# Editing a minibinder against a PIN family toxin

The target is a putative PIN family toxin, part of a toxin-antitoxin system from a candidate division KSB1 bacterium. Its binding site is a largely helical surface where hydrophobic side chains lie among charged and polar ones.

Target sequence: MRAVIDTNVFLAALINRSGAPAKLRTRWLNGEFVLATSQPVEFEYADVLLHSPMVQSEDVQILLEEVRDLSLLVPITGALQVCKDPDDNVFLETAITGGANFLVTKNLKHFPKKTHEGVRIVKVSTFLR

Starting minibinder, 77 residues: MSKKEKKKDIKNRKLAKKIFYQIRALVSEMEKTGEEEGILKKIKKLILKLAKVSREILYFVFRGDNPAVKKVFEEVQ

Structure prediction before any mutation:
């Protein structure tokens, strides 16, 4: 089973180590699912997380190394234009191109449909069921 | 952070994102056309510019399947 994880989920995982996003990260690190990424998605992780005042740089660097070492890198062109925000399009394109079952996000309303080309857009709590 | 430092940080992040996507467009052009030498020189200049703006982002996110681009990235480090 493959999933793409929105940056806001990883940010929440770093902020609250006892919350549902942190549990999702632990399941990922235990090999319960494959994280799919792309170059633009990994850029977004680094840009948002390294510049967030809410998290420690050292914790972000650990997560980014985990992403680099453990993710499935998916080549995307950036041609998908379904979402209003271009950054959301790269997550969705990565999920579709990577054959992901889920795109996990805290902001469902950023995505026009609940399912895109076999990819289910879900909250963390729904994913963890 | 001061207001001046926050404005500079935002400006640098926007520049880094612009450079990142410029590099991606050049890699795509190189792969489509098969022309390497002139395009790799442009990519190298942009990688060097990105390194001055945010070396941490360059280190973690700039990877790809293209061996010629990977070699240029390694030379910058």
């Amino acid at each position: 089973m493959r999933a793409v994880i929105d940056t806001n989920v990883f940010l929440a995982a770093l902020i609250n180590r006892s919350g549902a996003p942190a549990k999702l990260r632990t399941r990922w690190l235990n090999g319960e699912f494959v994280l799919a990424t792309s170059q633009p998605v990994e850029f977004e992780y680094a840009d948002v997380l390294l510049h967030s005042p809410m998290v420690q740089s050292e914790d972000v660097q650990i997560l980014l190394e985990e992403v680099r070492d453990l993710s499935l890198l998916v080549p995307i062109t950036g041609a998908l234009q379904v979402c209003k925000d271009p950054d959301d399009n790269v997550f969705l394109e990565t999920a579709i191109t990577g054959g992901a079952n889920f795109l996990v996000t805290k902001n469902l309303k950023h995505f026009p449909k609940k399912t895109h080309e076999g990819v289910r857009i879900v909250k963390v709590s729904t994913f963890l069921r | 952070m001061s207001k001046k430092e926050k404005k500079k940080d935002i400006k640098n992040r926007k520049l880094a994102k612009k450079i990142f996507y410029q590099i991606r467009a050049l890699v795509s052009e190189m792969e489509k056309t098969g022309e390497e030498e002139g395009i790799l020189k442009k990519i190298k200049k942009l990688i060097l510019k990105l390194a001055k703006v945010s070396r941490e982002i360059l280190y973690f996110v700039f990877r790809g399947d293209n061996p010629a681009v990977k070699k240029v990235f390694e030379e910058v480090q």

All structures and binding changes described here come from computation, not from laboratory measurement.

In the starting model, binder Lys17 and Phe20 on helix 1, Ile57 on helix 3 and Val61 in the following loop gather around target Phe43. Salt bridges join binder Arg13 to target Asp47, binder Lys17 to target Asp87, and binder Arg63 to target Glu42. Each trial edits the best design so far, called the parent, and is compared with it.

## Trial 1: K17R and I57A

The edits modeled here are K17R and I57A, and they appear to impair binding. Binder Arg17 keeps the lysine's contacts and adds salt bridges to target Glu44 and Asp47. Binder Ala57 still meets target Phe43 but no longer reaches Asp47, while binder Phe60 shifts from target Leu64 to Glu42 and Phe43. The lost packing may outweigh the added charge pairing.

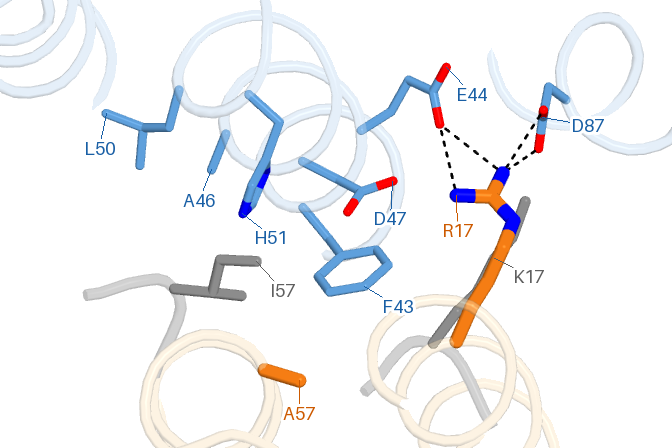
K17R and I57A, with old side chains in gray, new ones in orange, and target residues including Phe43, Glu44, Asp47 and Asp87 in blue. Only one of the repeated predictions is pictured each time, with dashes for its possible hydrogen bonds; the text counts only contacts that most of the models share.

## Trial 2: R13L and R24Y

With R13L and R24Y, the binder is predicted to bind far less strongly. On the parent's helix 1, Arg13 pairs with target Asp47, and Arg24 hydrogen-bonds to target Gln39 and the Ile76 backbone. The variant cannot be placed reliably, so the loss of these polar links is only a plausible explanation.

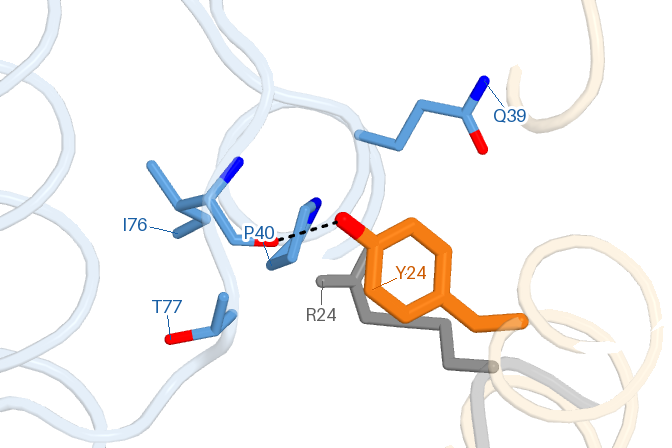
R24Y beside target Gln39, Pro40, Ile76 and Thr77.

## Trial 3: F20I and Y59W

The binder with F20I and Y59W falls far below the parent in predicted binding. The parent's Phe20 rests against target Gln39, Pro40 and Phe43, whereas its Tyr59, on helix 3, only grazes target Arg68. Isoleucine may cover that patch less well than a flat ring, but no dependable complex emerges, and either edit could be responsible.

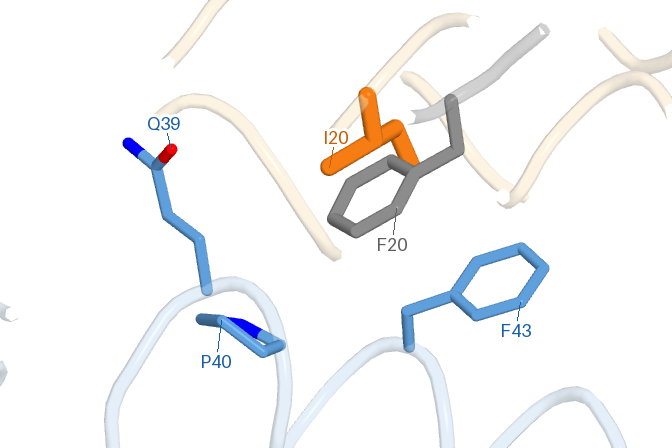
F20I beside target Gln39, Pro40 and Phe43.

## Trial 4: R13Y and A16I

Modeling R13Y with A16I suggests severely impaired binding. Tyrosine cannot reproduce the salt bridge from binder Arg13 to target Asp47. Isoleucine adds bulk on helix 1 where binder Ala16 just brushes target Phe43, and might crowd it. The variant's position is too uncertain to check either idea.

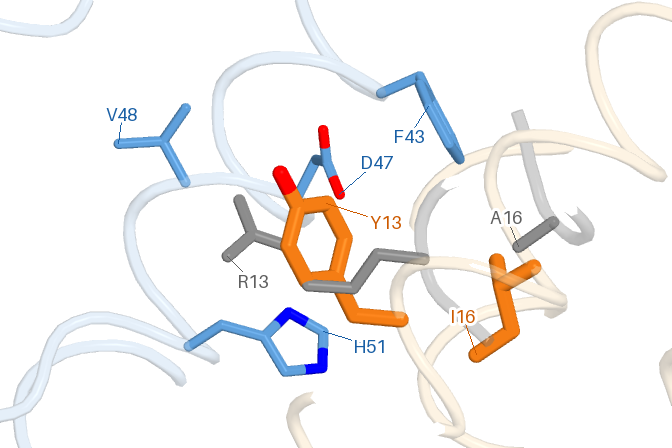
R13Y and A16I near target Phe43, Asp47, Val48 and His51.

## Trial 5: F62H and G64I

If the binder receives F62H and G64I, it is expected to bind much more weakly. Both loop residues barely reach target Gln39 in the parent, and the variant has no clear placement, so contacts do not explain the result. Glycine allows backbone angles that isoleucine disfavors, which could matter for the loop around binder Arg63.

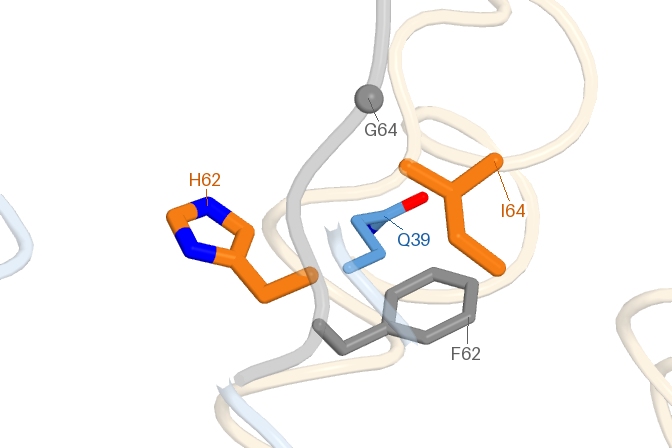
G64I and F62H near target Gln39.

## Trial 6: R24M, I57V, F60L and R63I

The binder carrying R24M, I57V, F60L and R63I greatly underperforms the parent in the prediction. In the binder's loop, Ile63 gives up arginine's links to target Glu42, Arg68, Ser71 and Leu73, and Leu60 leaves target Gln61, Leu64 and Glu65. Binder Met24 retains only target Pro40, and binder Val57 only target Phe43. The cost probably reflects this broad thinning of the interface.

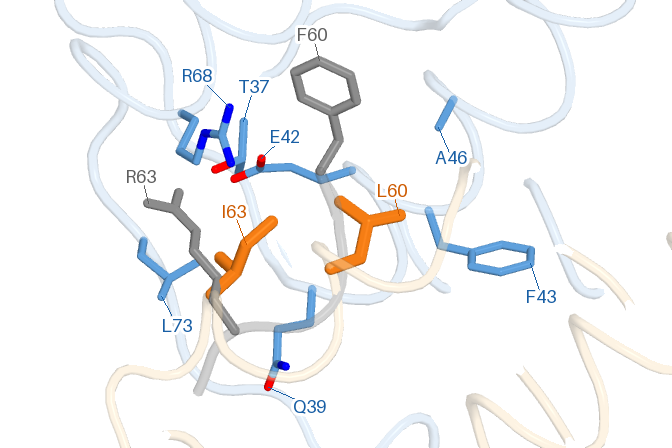
R63I and F60L near target Gln39, Glu42, Ala46, Arg68 and Leu73.

## Trial 7: Y21I and I57N

This trial models Y21I and I57N, which appear to weaken binding sharply. On helix 1, binder Ile21 loses tyrosine's faint contact with target Pro40 and Val90. Binder Asn57 keeps target Phe43 but not Asp47, and a polar amide may suit this packing role poorly. The unedited binder Arg24 also lets go of target Pro40 and Ile76.

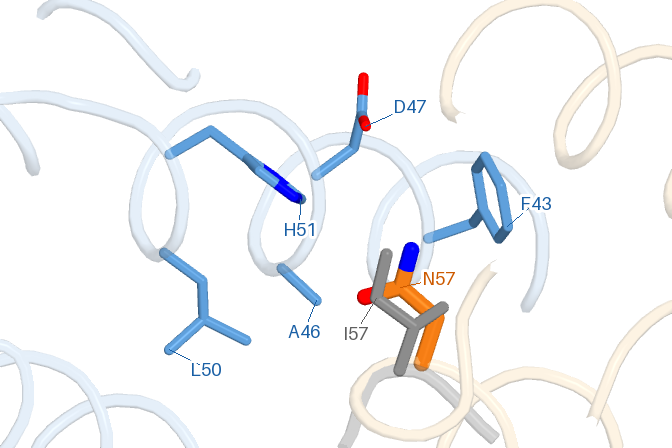
I57N among target Phe43, Ala46, Asp47, Leu50 and His51.

## Trial 8: R13L, R24Q, E56M and V61S

After R13L, R24Q, E56M and V61S, the binder is predicted to hold the target far more weakly. The edits remove the arginines facing target Asp47 and Gln39, change the side chain on target Leu50, and put a polar serine where valine met target Phe43. With no trustworthy model of the complex, their effects cannot be traced.

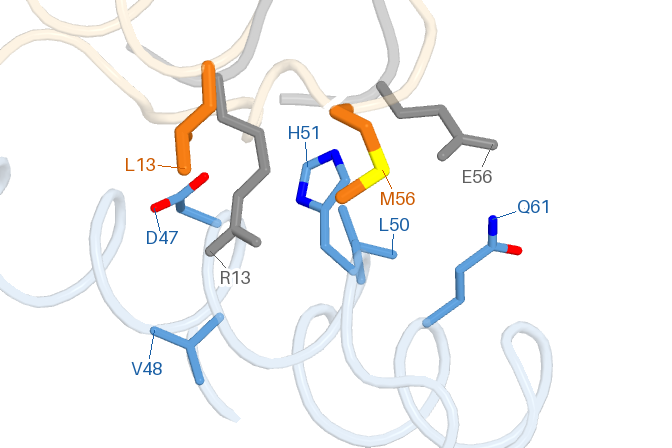
R13L and E56M, with the variant laid onto the parent's pose, near target Asp47, Leu50, His51 and Gln61.

## Trial 9: R13H and F60L

The binder with R13H and F60L trails the parent by a wide margin in computed binding. Binder His13 hydrogen-bonds to target Asp47 but loses the salt bridge and the contact with His51. Binder Leu60 moves from the patch around target Leu64 to Gln39, Glu42 and Phe43. Histidine is shorter than arginine and mostly neutral, so it may be a poorer partner for the acid, though the loop edit could matter as much.

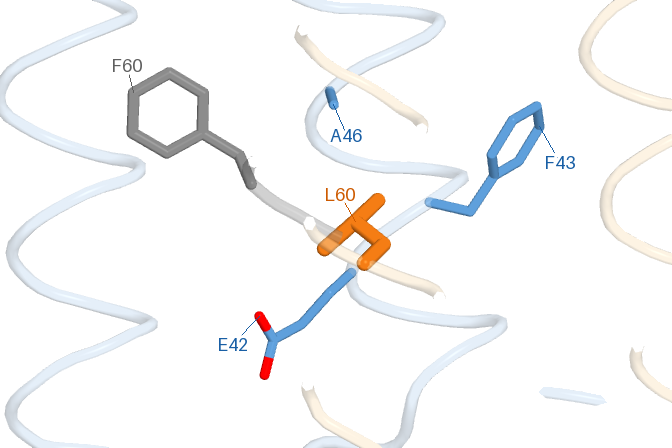
F60L, with the parent laid onto the new pose, near target Glu42, Phe43 and Ala46.

## Trial 10: R13K, A16G, K17E and E56M

Modeled together, R13K, A16G, K17E and E56M appear to damage binding greatly. Binder Glu17 puts a negative charge where lysine paired with target Asp87, inviting repulsion, and binder Gly16 may destabilize helix 1. These are inferences from chemistry, since the variant finds no convincing position on the target.

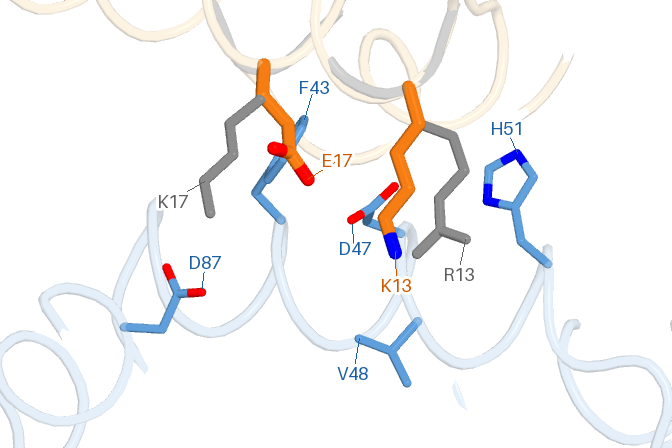
R13K and K17E, overlaid on the parent's pose, near target Phe43, Asp47, His51 and Asp87.

## Trial 11: A16I, K17I, F20D and R24Y

If helix 1 takes A16I, K17I, F20D and R24Y, binding is expected to be far weaker. Binder Ile17 cannot form the salt bridge to target Asp87, and binder Asp20 puts a charge where a ring covered target Pro40 and Phe43. Burying that charge would probably be costly, although the bound arrangement is unresolved.

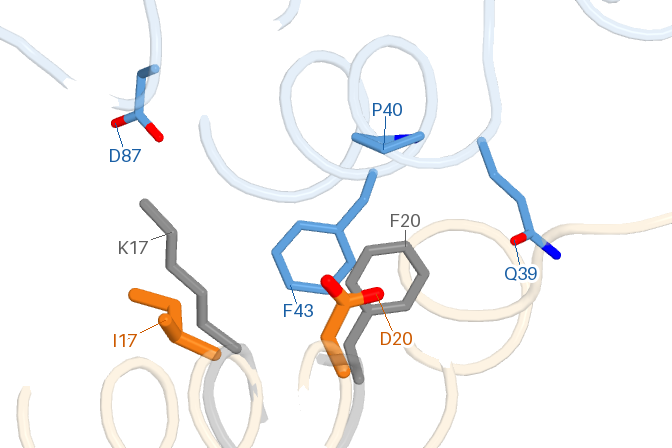
K17I and F20D, overlaid on the parent's pose, near target Gln39, Pro40, Phe43 and Asp87.

## Trial 12: E56L and V61G

The binder with E56L and V61G is predicted to outbind the parent. On helix 3, binder Leu56 keeps glutamate's contact with target Leu50 and adds Gln61, plausibly offering a better hydrophobic match. Binder Gly61 gives up valine's packing against target Phe43, while binder Ile57 gains target Ala46 and His51. A more flexible loop may let the helix settle, but neither edit is tested alone. Both are carried forward in the new parent.

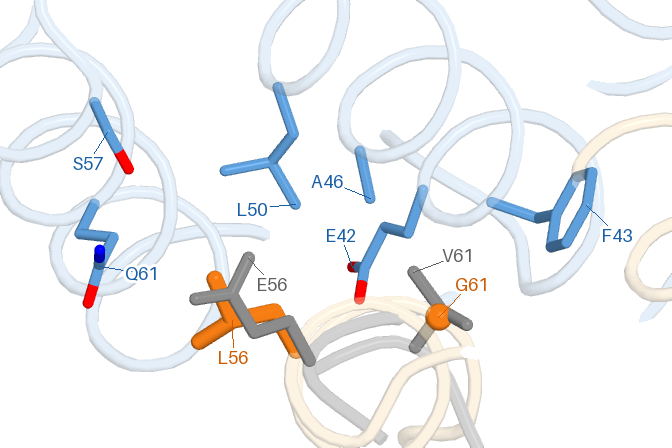
E56L and V61G near target Glu42, Phe43, Ala46, Leu50 and Gln61.

## Trial 13: A16S, F20A, Y21K and L56M

Here the model tests A16S, F20A, Y21K and L56M, and binding appears much reduced. Binder Met56 touches the same target residues as leucine, Leu50 and Gln61, which suggests that the trouble lies on helix 1. There, binder Ala20 keeps target Phe43 but loses Gln39 and Pro40, and binder Lys21 finds no stable partner. Binder Arg24 also loses its hydrogen bonds to target Gln39 and Ile76.

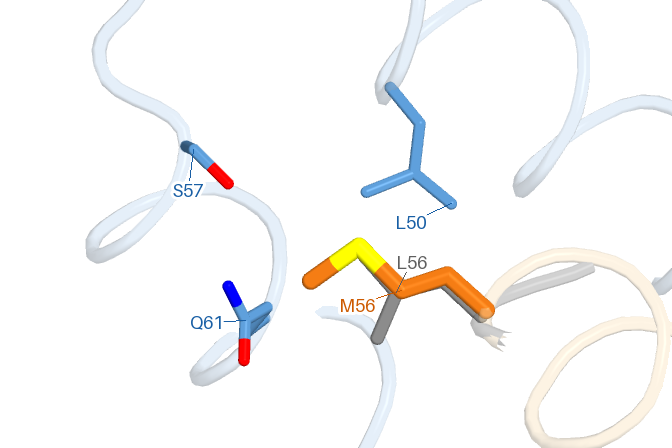
L56M beside target Leu50, Ser57 and Gln61.

## Trial 14: I57K and Y59F

Given I57K and Y59F, the binder is predicted to bind less strongly. Binder Lys57 makes no lasting contact where isoleucine lay against target Phe43, Ala46, Asp47 and His51, perhaps because its charge prefers solvent. In this parent, Tyr59 hydrogen-bonds to target Glu65 and Arg68. Phenylalanine, which lacks the hydroxyl, keeps only the packing against target Arg68.

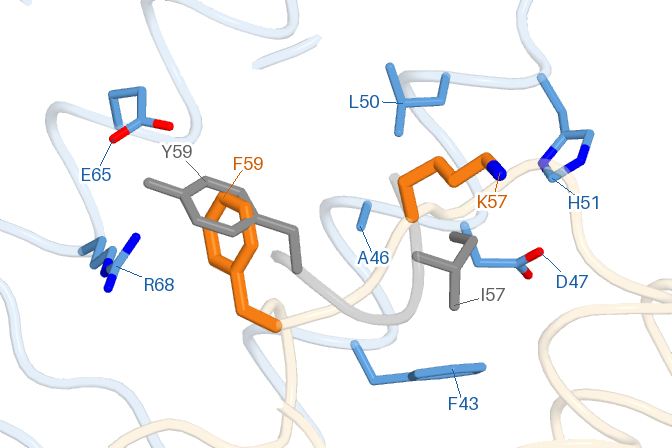
Y59F and I57K near target Phe43, Asp47, His51, Glu65 and Arg68.

## Trial 15: R13S, I57V, F62G and R63F

The binder bearing R13S, I57V, F62G and R63F lags far behind the parent in predicted affinity. Serine and phenylalanine cannot replace the salt bridges that binder Arg13 and Arg63 make to target Asp47 and Glu42, respectively. That loss is a likely contributor, but the variant's own contacts cannot be read with confidence.

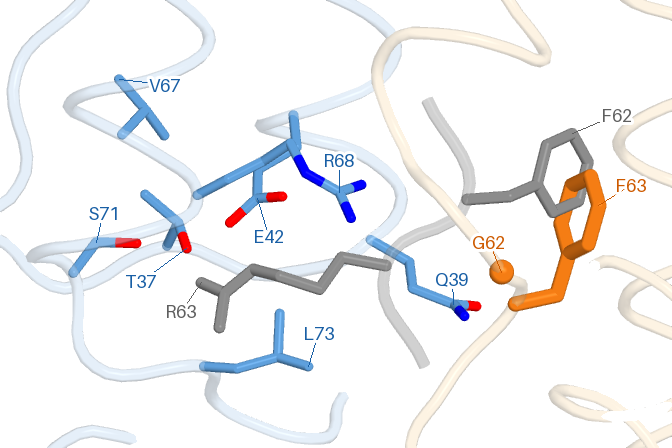
R63F and F62G, overlaid on the parent's pose, near target Gln39, Glu42, Arg68, Ser71 and Leu73.

## Trial 16: R13Q, F20M, Y21W and F60L

In the model, R13Q, F20M, Y21W and F60L appear to impair binding heavily. The binder loses the charge facing target Asp47, the ring over target Pro40 and Phe43, and the ring against target Leu64. No reliable complex results, so it is unclear which loss matters most or what the tryptophan does.

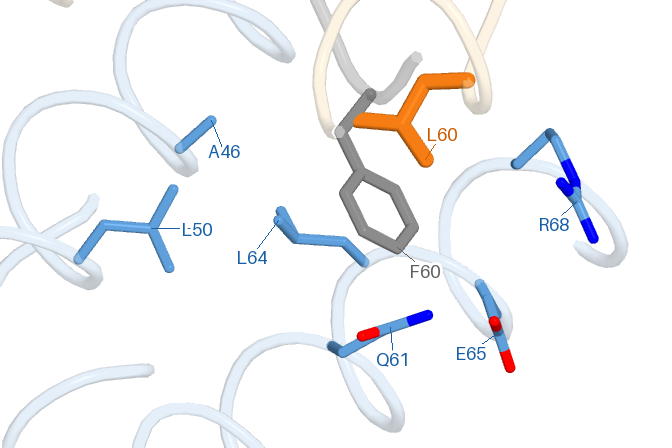
F60L near target Leu50, Gln61, Leu64, Glu65 and Arg68.

## Trial 17: R13Y, Y59R, G61F and R63E

Edited with R13Y, Y59R, G61F and R63E, the binder is expected to bind far less tightly. In the parent's arrangement, binder Glu63 would face target Glu42 and binder Arg59 would lie near target Arg68, bringing like charges together. Binder Tyr13 also removes the charge paired with target Asp47. These explanations remain tentative because the variant's placement is uncertain.

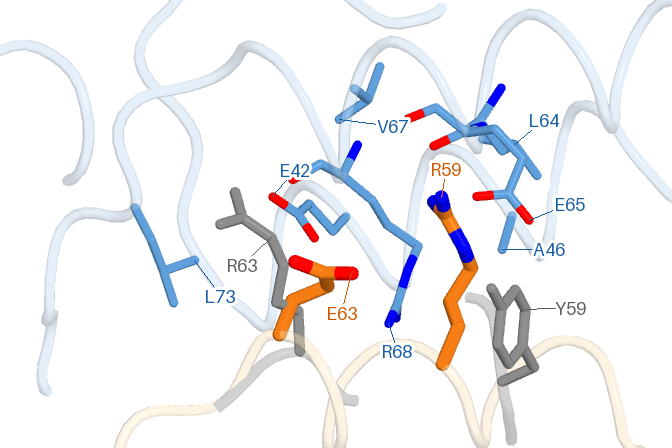
Y59R and R63E, overlaid on the parent's pose, near target Glu42, Glu65, Arg68 and Leu73.

## Trial 18: D9E, N12D, I57L and F60Y

The binder with D9E, N12D, I57L and F60Y outbinds the parent in the prediction. On helix 1, the longer binder Glu9 rests on target His51, which aspartate only skimmed, while binder position 12 remains without a steady partner. Binder Leu57 preserves isoleucine's contacts. Binder Tyr60 keeps target Leu64 and trades Gln61, Glu65 and Arg68 for the nonpolar Ala46 and Leu50, which may suit its ring better.

Elsewhere, binder Arg13, Lys17 and Tyr21 gain contacts with the target's Asp47 backbone, Glu44 and Pro40, respectively. Binder Arg24 loses target Pro40 and Ile76, and binder Leu56 loses target Gln61. No single edit can be credited, and all four are kept.

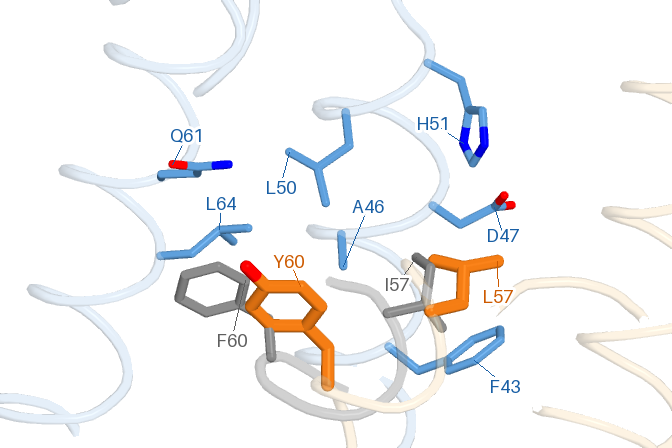
F60Y and I57L among target Phe43, Ala46, Asp47, Leu50, His51 and Leu64.

## The resulting design: D9E, N12D, E56L, I57L, F60Y and V61G

The best design combines the edits of trials 12 and 18. It is predicted to bind far better than the starting design, and its interface is modeled with confidence.

Final sequence: MSKKEKKKEIKDRKLAKKIFYQIRALVSEMEKTGEEEGILKKIKKLILKLAKVSRLLLYYGFRGDNPAVKKVFEEVQ

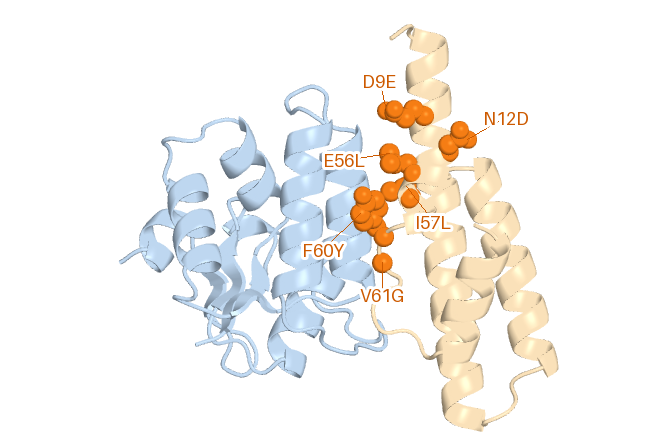
The whole final complex, with the target in pale blue, the binder in pale orange and side chains that differ from the start as orange spheres.

## What this target wants from a binder

The predictions favor hydrophobic coverage of target Pro40, Phe43, Ala46, Leu50 and Leu64. The binder supplies it with aromatic rings at positions 20 and 60, leucine at 56, and leucine or isoleucine at 57. Glycine is accommodated at binder position 61, at least alongside Leu56.

Around that core, the models favor long, positive side chains facing the target's acids: binder Arg13 for target Asp47, binder Lys17 for target Glu44 and Asp87, and binder Arg63 for target Glu42. Binder Arg63 also hydrogen-bonds to target Thr37 and Ser71, as binder Arg24 and Asp65 do to target Gln39.

The predictions disfavor designs that remove or reverse those positive charges, replace the rings at binder positions 20 and 60 with nonaromatic side chains, or make position 57 small, polar or charged. Binder Phe62 and Gly64 also deserve caution despite their slight contact with the target. Because every trial combines edits, these preferences for individual positions remain inferences.